Reshaping a minibinder against an Actinomyces hydrolase

The surface this binder covers belongs to an alpha/beta hydrolase from Actinomyces. It spans several beta strands and nearby helices and loops, mixing hydrophobic side chains with polar and charged ones.

Target sequence: MIASQGDQLITFDLPTHGNRQDDKAFNPIEASPEVRMFAQLAHSQSTEIGLRAHSIRAYFSLCDTSAGTFERVWLVSPLLDLEYYIPDMMAEYSVTDEQLEAQTVIDTPRGVLDWPYLRFVEEHPAKLDTPIWIIRGDQDEVVPLGALSRFVGAPGVELVQVEGGKHFLGRPPYLDTLVAWFEERYPA

Starting binder, 63 residues: MKILIDPNPKYITKESKITEYRDEDGNIIYLVENPDGSIKVVPNPPEYYVDDLTEEELRRRFI

Backbone model:
């Protein structure tokens, strides 16, 4: 669909994913500069740049983005409000700020708590300066709706919830719904 | 031309065309052109294809 309209899709592997074999870590400090680099490369070729990002990659792409970087943004099961998400996880496992600072890293069944990461997130909230389309499952147990609440009421943000859908929509039975949602919004 | 950026991993198939390229700093990178026209940029030669991996290997490498 993208290529058949003469458009280009640029993908790349963030640290620890895909074909990556280097030492970089999967966190916004190391990942967001890579998104910016590819956005700059794309701008050398065209003024019409969009973003499609899944899950936490939404945060990595938007946490330090200049206004006007992306003219259209599609987010799939996004995690955006890390200032809500991380303290919510800490509260669930009775981890205080003081404990996390002292221990630096605390493992939980829900994920790893990391003090520098929390400090970064508090200083770099995701900013939505462009029209954004969001799709998520209404039964998503990884990213609660509360972690989107500051965003879904904003002007220019459209939310679609998939009945019965969980975090991963990119497979049956919800793959066709995801594809239709994207294609209906993709400019001719 | 419009450009869509997607920082999500995209699997490489046996039909993908791989080209070695040297960037402006002299580093070697690989451009993978897929049959659907998408381009993936990787820092190392791709070592495997989707149809060569088990389901568990896919989970470990791409999640």
């Amino acid at each position: 669909m993208i290529a058949s309209q003469g458009d280009q899709l640029i993908t790349f592997d963030l640290p620890t994913h895909g074909n990556r074999q280097d030492d970089k870590a999967f966190n916004p400090i190391e990942a967001s500069p890579e998104v910016r680099m590819f956005a700059q490369l794309a701008h050398s070729q065209s003024t019409e740049i969009g973003l499609r990002a899944h899950s936490i990659r939404a945060y990595f792409s938007l946490c330090d983005t200049s206004a006007g970087t992306f003219e259209r943004v599609w987010l799939v099961s996004p995690l955006l409000d890390l200032e809500y998400y991380i303290p919510d996880m800490m509260a669930e496992y009775s981890v205080t700020d003081e404990q996390l600072e002292a221990q630096t890293v605390i493992d939980t069944p829900r994920g790893v708590l990391d003090w520098p990461y929390l400090r970064f997130v508090e200083e770099h909230p995701a900013k939505l300066d462009t029209p954004i389309w969001i799709i998520r499952g209404d039964q998503d147990e990884v990213v609660p709706l509360g972690a989107l609440s500051r965003f879904v009421g904003a002007p220019g943000v459209e939310l679609v919830q998939v009945e019965g859908g969980k975090h991963f929509l990119g497979r049956p039975p919800y793959l066709d719904t995801l594809v239709a949602w994207f294609e209906e919004r993709y400019p001719a | 031309m419009k450009i869509l950026i997607d920082p999500n991993p995209k699997y490489i198939t046996k039909e993908s065309k791989i080209t070695e390229y040297r960037d402006e700093d002299g580093n070697i990178i690989y451009l993978v052109e897929n049959p659907d026209g998408s381009i993936k940029v990787v820092p190392n030669p791709p070592e495997y294809y989707v149809d060569d991996l088990t389901e568990e290997e896919l989970r470990r490498r791409f999640i």

The structures and binding effects described here, however plausible, are computed rather than measured. Each trial makes swaps in the parent, the best binder so far, and only an improvement replaces it. Residues are the binder's unless marked as the target's.

Problem 1. The starting design has no reliable placement on the target, so its contacts are unknown. Do I3Y and L4W, in its first strand, reduce predicted binding?

Solution. No, predicted binding holds. The larger aromatic side chains leave the placement unresolved.

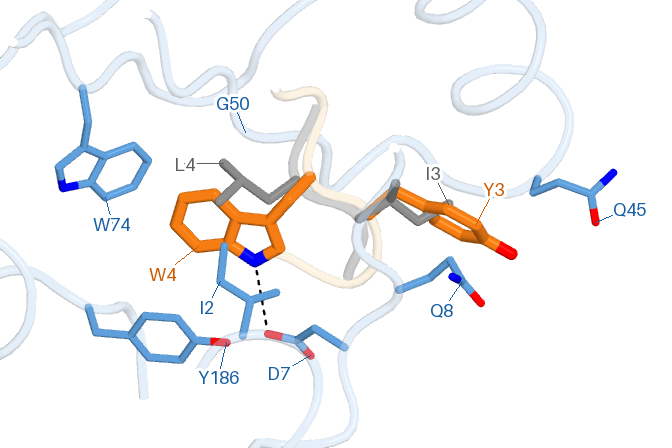
I3Y and L4W near target I2, Q8 and W74, with old side chains gray, new ones orange and target residues blue. Dashes in these pictures mark polar contacts in a single prediction; the text goes by what most predictions agree on, which may be fewer bonds.

Problem 2. How is modelled binding affected by L4E and I5Y in the first strand, plus I39V in the fourth?

Solution. Negatively. L4E trades a hydrophobic side chain for an acid, but without a dependable pose, no contact explains the decline.

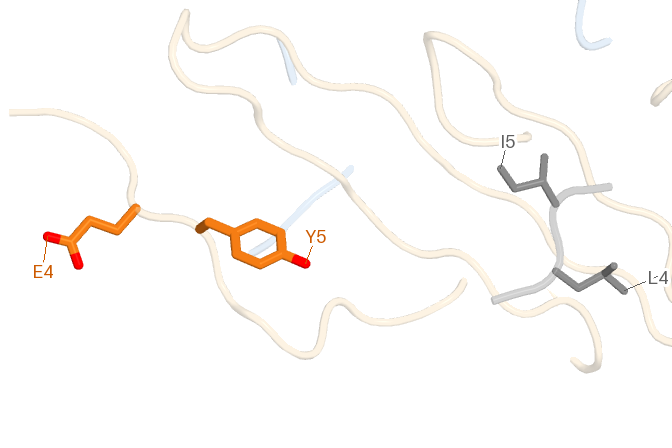
L4E and I5Y, with the old binder laid onto the new pose and no target residue close enough to draw.

Problem 3. Say whether first-strand I3K, with loop swaps E47D and F62P, raises predicted binding.

Solution. It doesn't; the prediction is flat. Where the binder sits remains uncertain.

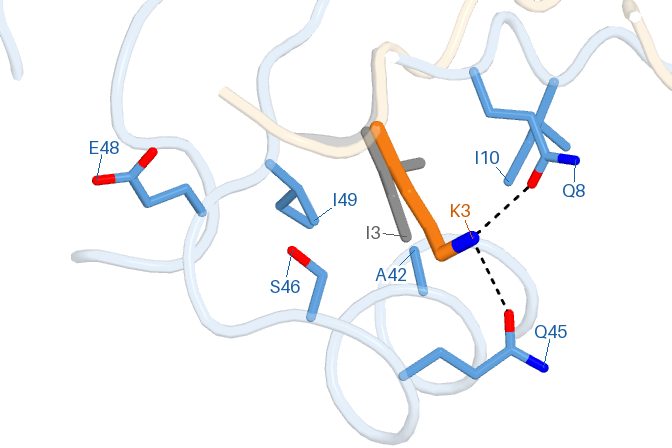
I3K near target I10, A42, E48 and I49.

Problem 4. Rate the loop swaps T13V, P43S and T54S as positive, negative or null for predicted affinity.

Solution. Null, most likely. None of the new residues touches the target consistently, which may be why.

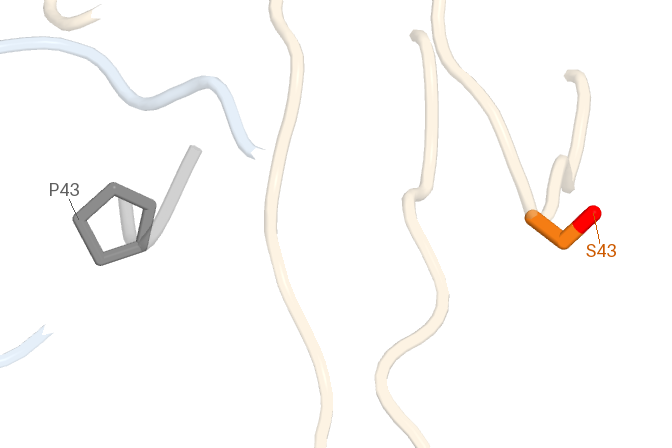
P43S, with the old binder overlaid on the new pose and no target residue within drawing range.

Problem 5. Does first-strand I5W, with loop swaps N8W and P43N, reduce computed binding?

Solution. Yes, it reduces it. Tryptophans need room, but the placement is too doubtful to blame crowding.

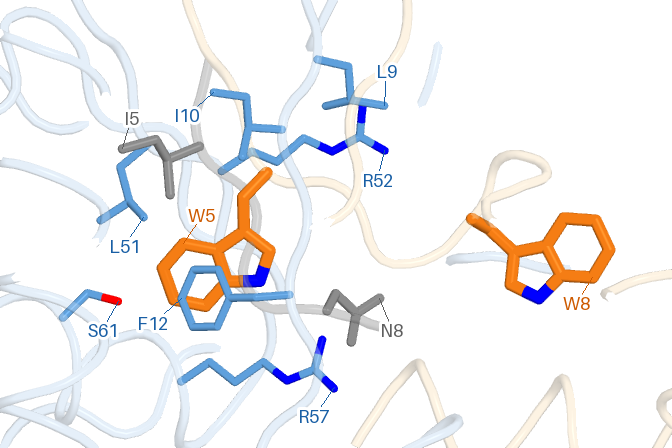
I5W and N8W near target F12, L51 and R57.

Problem 6. How is predicted binding affected by first-strand I3V and loop swaps N8S and F62H?

Solution. It isn't, really. The binder still lacks a convincing position.

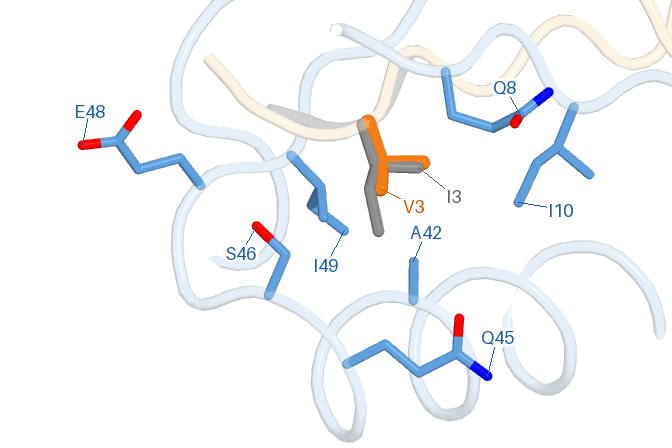
I3V near target I10, A42 and I49.

Problem 7. Say whether L4F and P7D, both in the first strand, raise modelled binding.

Solution. They don't; they lower it. There are no trustworthy contacts to show whether the ring or the acid is responsible.

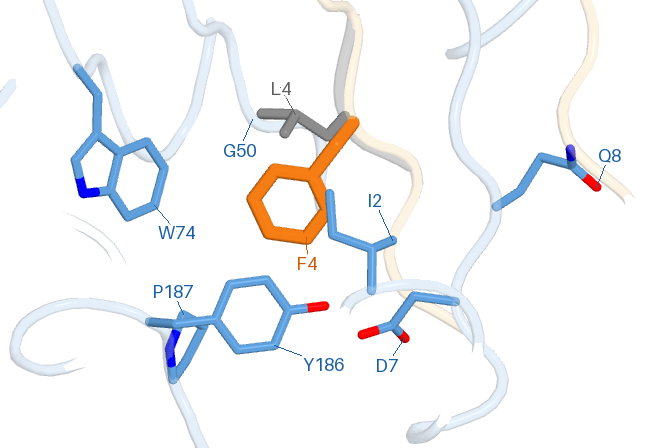
L4F near target I2, G50 and W74.

Problem 8. Rate first-strand P7V and the adjoining loop swap N8Q as positive, negative or null for predicted affinity.

Solution. Positive, most likely, and by a large margin. Both swaps enter the parent, which now has a defined pose. V7 rests against target F12, L14, A53 and R57, and its backbone hydrogen-bonds to those of target R52 and H54. Binder Q8 only grazes target R52, H54 and R57.

Valine favors strands and has the backbone NH that proline lacks, so it plausibly helps the strands pair while filling a largely hydrophobic site. Aspartate, tried earlier, also has that NH but would suit such neighbors poorly. Still, neither swap is tested alone.

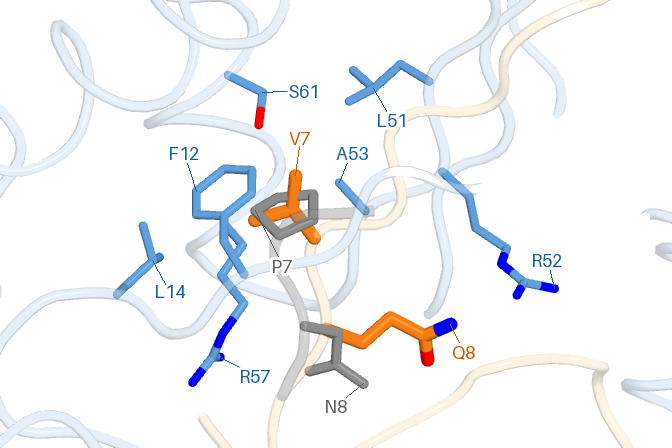
P7V and N8Q near target F12, L14, R52, A53 and R57.

Problem 9. Loop residue K2 lies against target E48 and makes backbone hydrogen bonds with target Q8 and E48. L4 nestles among target I2, L9, G50, L51, W74 and F182, while loop residue N44 makes no lasting contact. Do K2R, L4I and N44D reduce predicted binding?

Solution. Yes, sharply. R2 gains salt bridges to target D7 and E48, and D44 stays out of contact. I4 keeps its backbone bonds but exchanges target L51 and F182 for Y186. Poorer hydrophobic packing may contribute, though the contacts do not explain so large a drop.

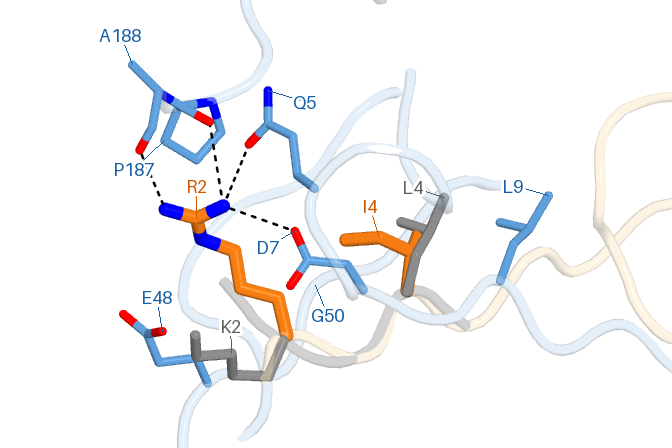
K2R and L4I near target D7, L9, E48 and P187.

Problem 10. K2 touches target E48, while E55, in the binder's helix, touches target K166 and forms a salt bridge with target R171. How is computed binding affected by K2Y and E55D?

Solution. It isn't, really. Y2 spreads across target D7, E48, G50, W74, Y186 and P187, and D55 pairs with both target K166 and R171. Keeping the negative charge probably preserves that attraction, but extra contacts need not improve a design.

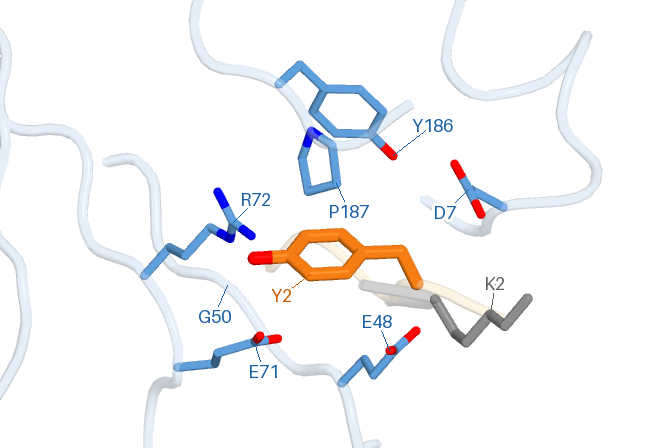
K2Y near target D7, E48, Y186 and P187.

Problem 11. Target R171 hydrogen-bonds to the backbone of loop residue D51 and pairs with E55. In the helix, L58 leans on target F168 and R171. Say whether D51Y, E55Q and L58D raise predicted binding.

Solution. They don't; they lower it greatly. The pose becomes uncertain again. Neutralizing a salt-bridge partner and putting an acid beside an aromatic ring are both plausible causes, inseparable here from D51Y.

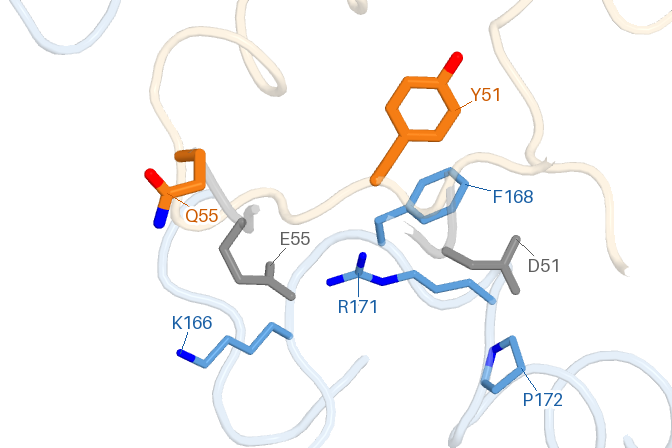
D51Y and E55Q laid onto the parent's pose, near target K166, F168 and R171.

Problem 12. First-strand D6 forms a salt bridge with target R52 and bonds through its backbone to target I10 and T11. Both D6 and I39 touch target L9. Rate D6E and I39L as positive, negative or null for predicted affinity.

Solution. Negative, most likely. E6 keeps the salt bridge and reaches target H54, and L39 makes backbone bonds with target L9 and T11. However, the pose shifts: L4 leaves target I2, I5 leaves target L51, and V7 loses its backbone bond to target H54. Even conservative swaps can apparently unsettle the first strand.

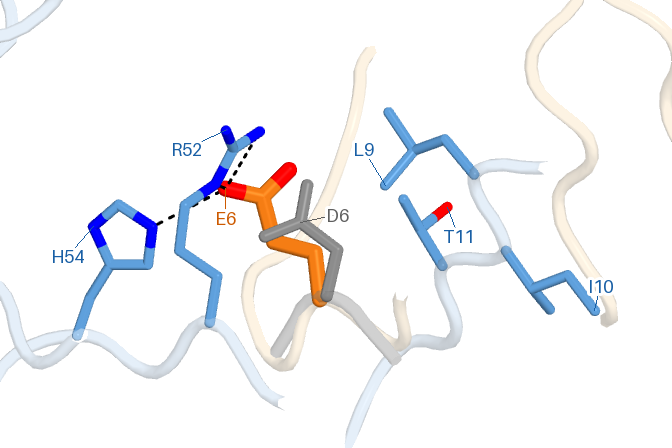
D6E near target I10, R52 and H54.

Problem 13. K2 touches target E48. Loop residue K10 forms a salt bridge with target D13 and meets target G18, while fourth-strand K40 has no regular partner. Do K2R, K10P and K40F reduce modelled binding?

Solution. No, they increase it, and all three join the parent. R2 still touches target E48, P10 brushes target H17 and G18, and F40 skims target T11. Elsewhere, D6, Q8 and E15 settle against target R52, H54 and L175 respectively, while V7 leaves target L14. Proline may stiffen its loop helpfully, but these contacts single out no swap.

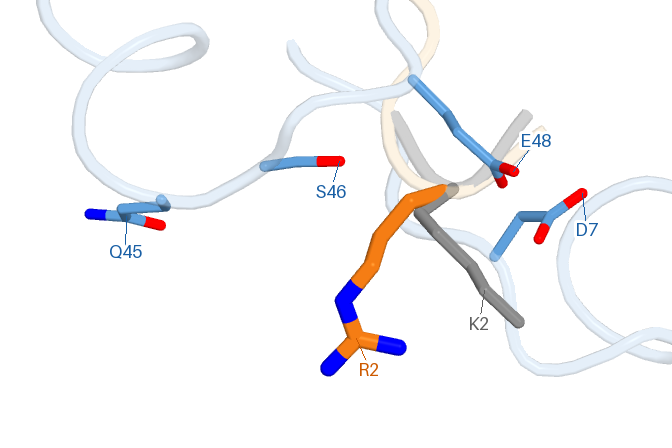
K2R near target D7, Q45, S46 and E48.

Problem 14. L4 occupies its hydrophobic pocket, and the backbone of fourth-strand V41 bonds to target N19. How is predicted binding affected by L4I and V41I?

Solution. It isn't, really. I41 keeps that bond, which needs no particular side chain. I4 again trades target L51 and F182 for Y186, suggesting that this trade alone does not account for the drop in trial 9.

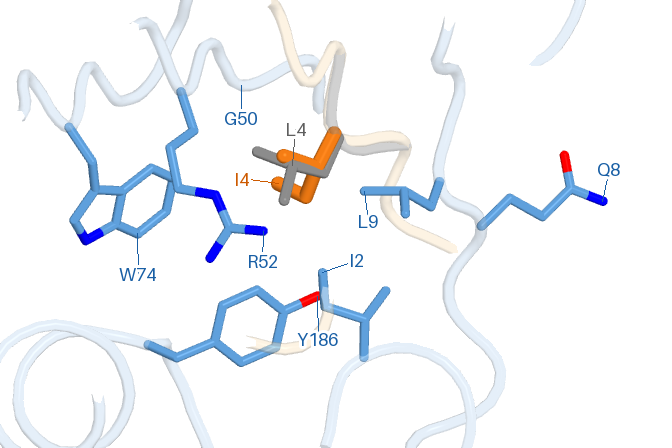
L4I near target I2, L9, W74 and Y186.

Problem 15. L4 has the same pocket, and loop residue E15 rests on target L175, close to the like charge of target D176. Say whether L4I and E15G raise computed binding.

Solution. They don't; they lower it. I4 repacks as before, G15 loses touch with the target, and Y11 parts from target F168. Since L4I is tolerated in trial 14, glycine is the likelier cause: lost packing and a looser loop may outweigh any relief from charge repulsion.

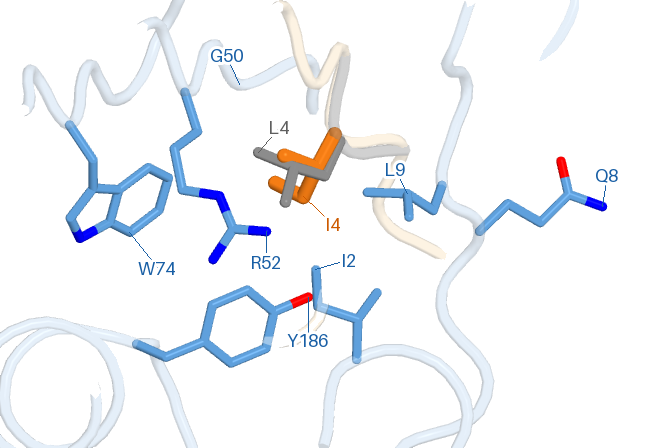
L4I near target L9, G50, W74 and Y186.

The best design comes from trial 13. It carries K2R, P7V, N8Q, K10P and K40F, and is predicted to bind far better than the start.

Final binder: MRILIDVQPPYITKESKITEYRDEDGNIIYLVENPDGSIFVVPNPPEYYVDDLTEEELRRRFI

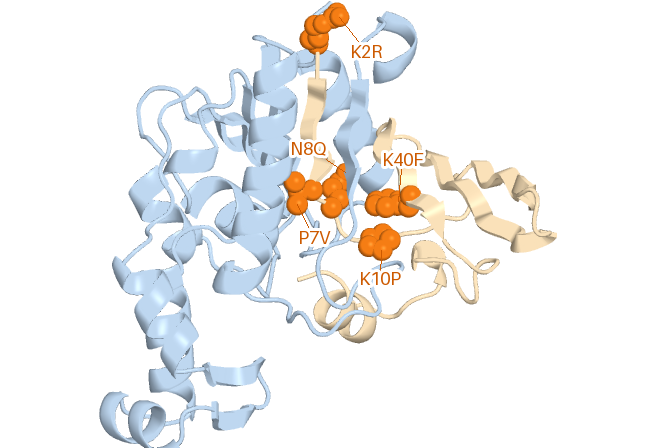
The final complex, with the target pale blue, the binder pale orange and side chains that differ from the start as orange spheres.

The predictions favor a first strand that pairs its backbone with target Q8 and I10 on one side and target E48 through H54 on the other. Its side chains are mostly aliphatic: I3 against target I10 and A42, L4 against target W74 and F182, I5 against target I49 and L51, and V7 against target F12. The short acid D6 meets target R52, while position 2 appears more permissive.

At a second patch, the favored design sets Y11, V50, L58 and F62 around target F168, with complementary charges nearby: E55 for target R171 and R59 for target E141. Although no swap is isolated, the predictions argue against lengthening D6, stripping the side chain from position 15, or giving up the acid at 55 together with the hydrophobic residue at 58.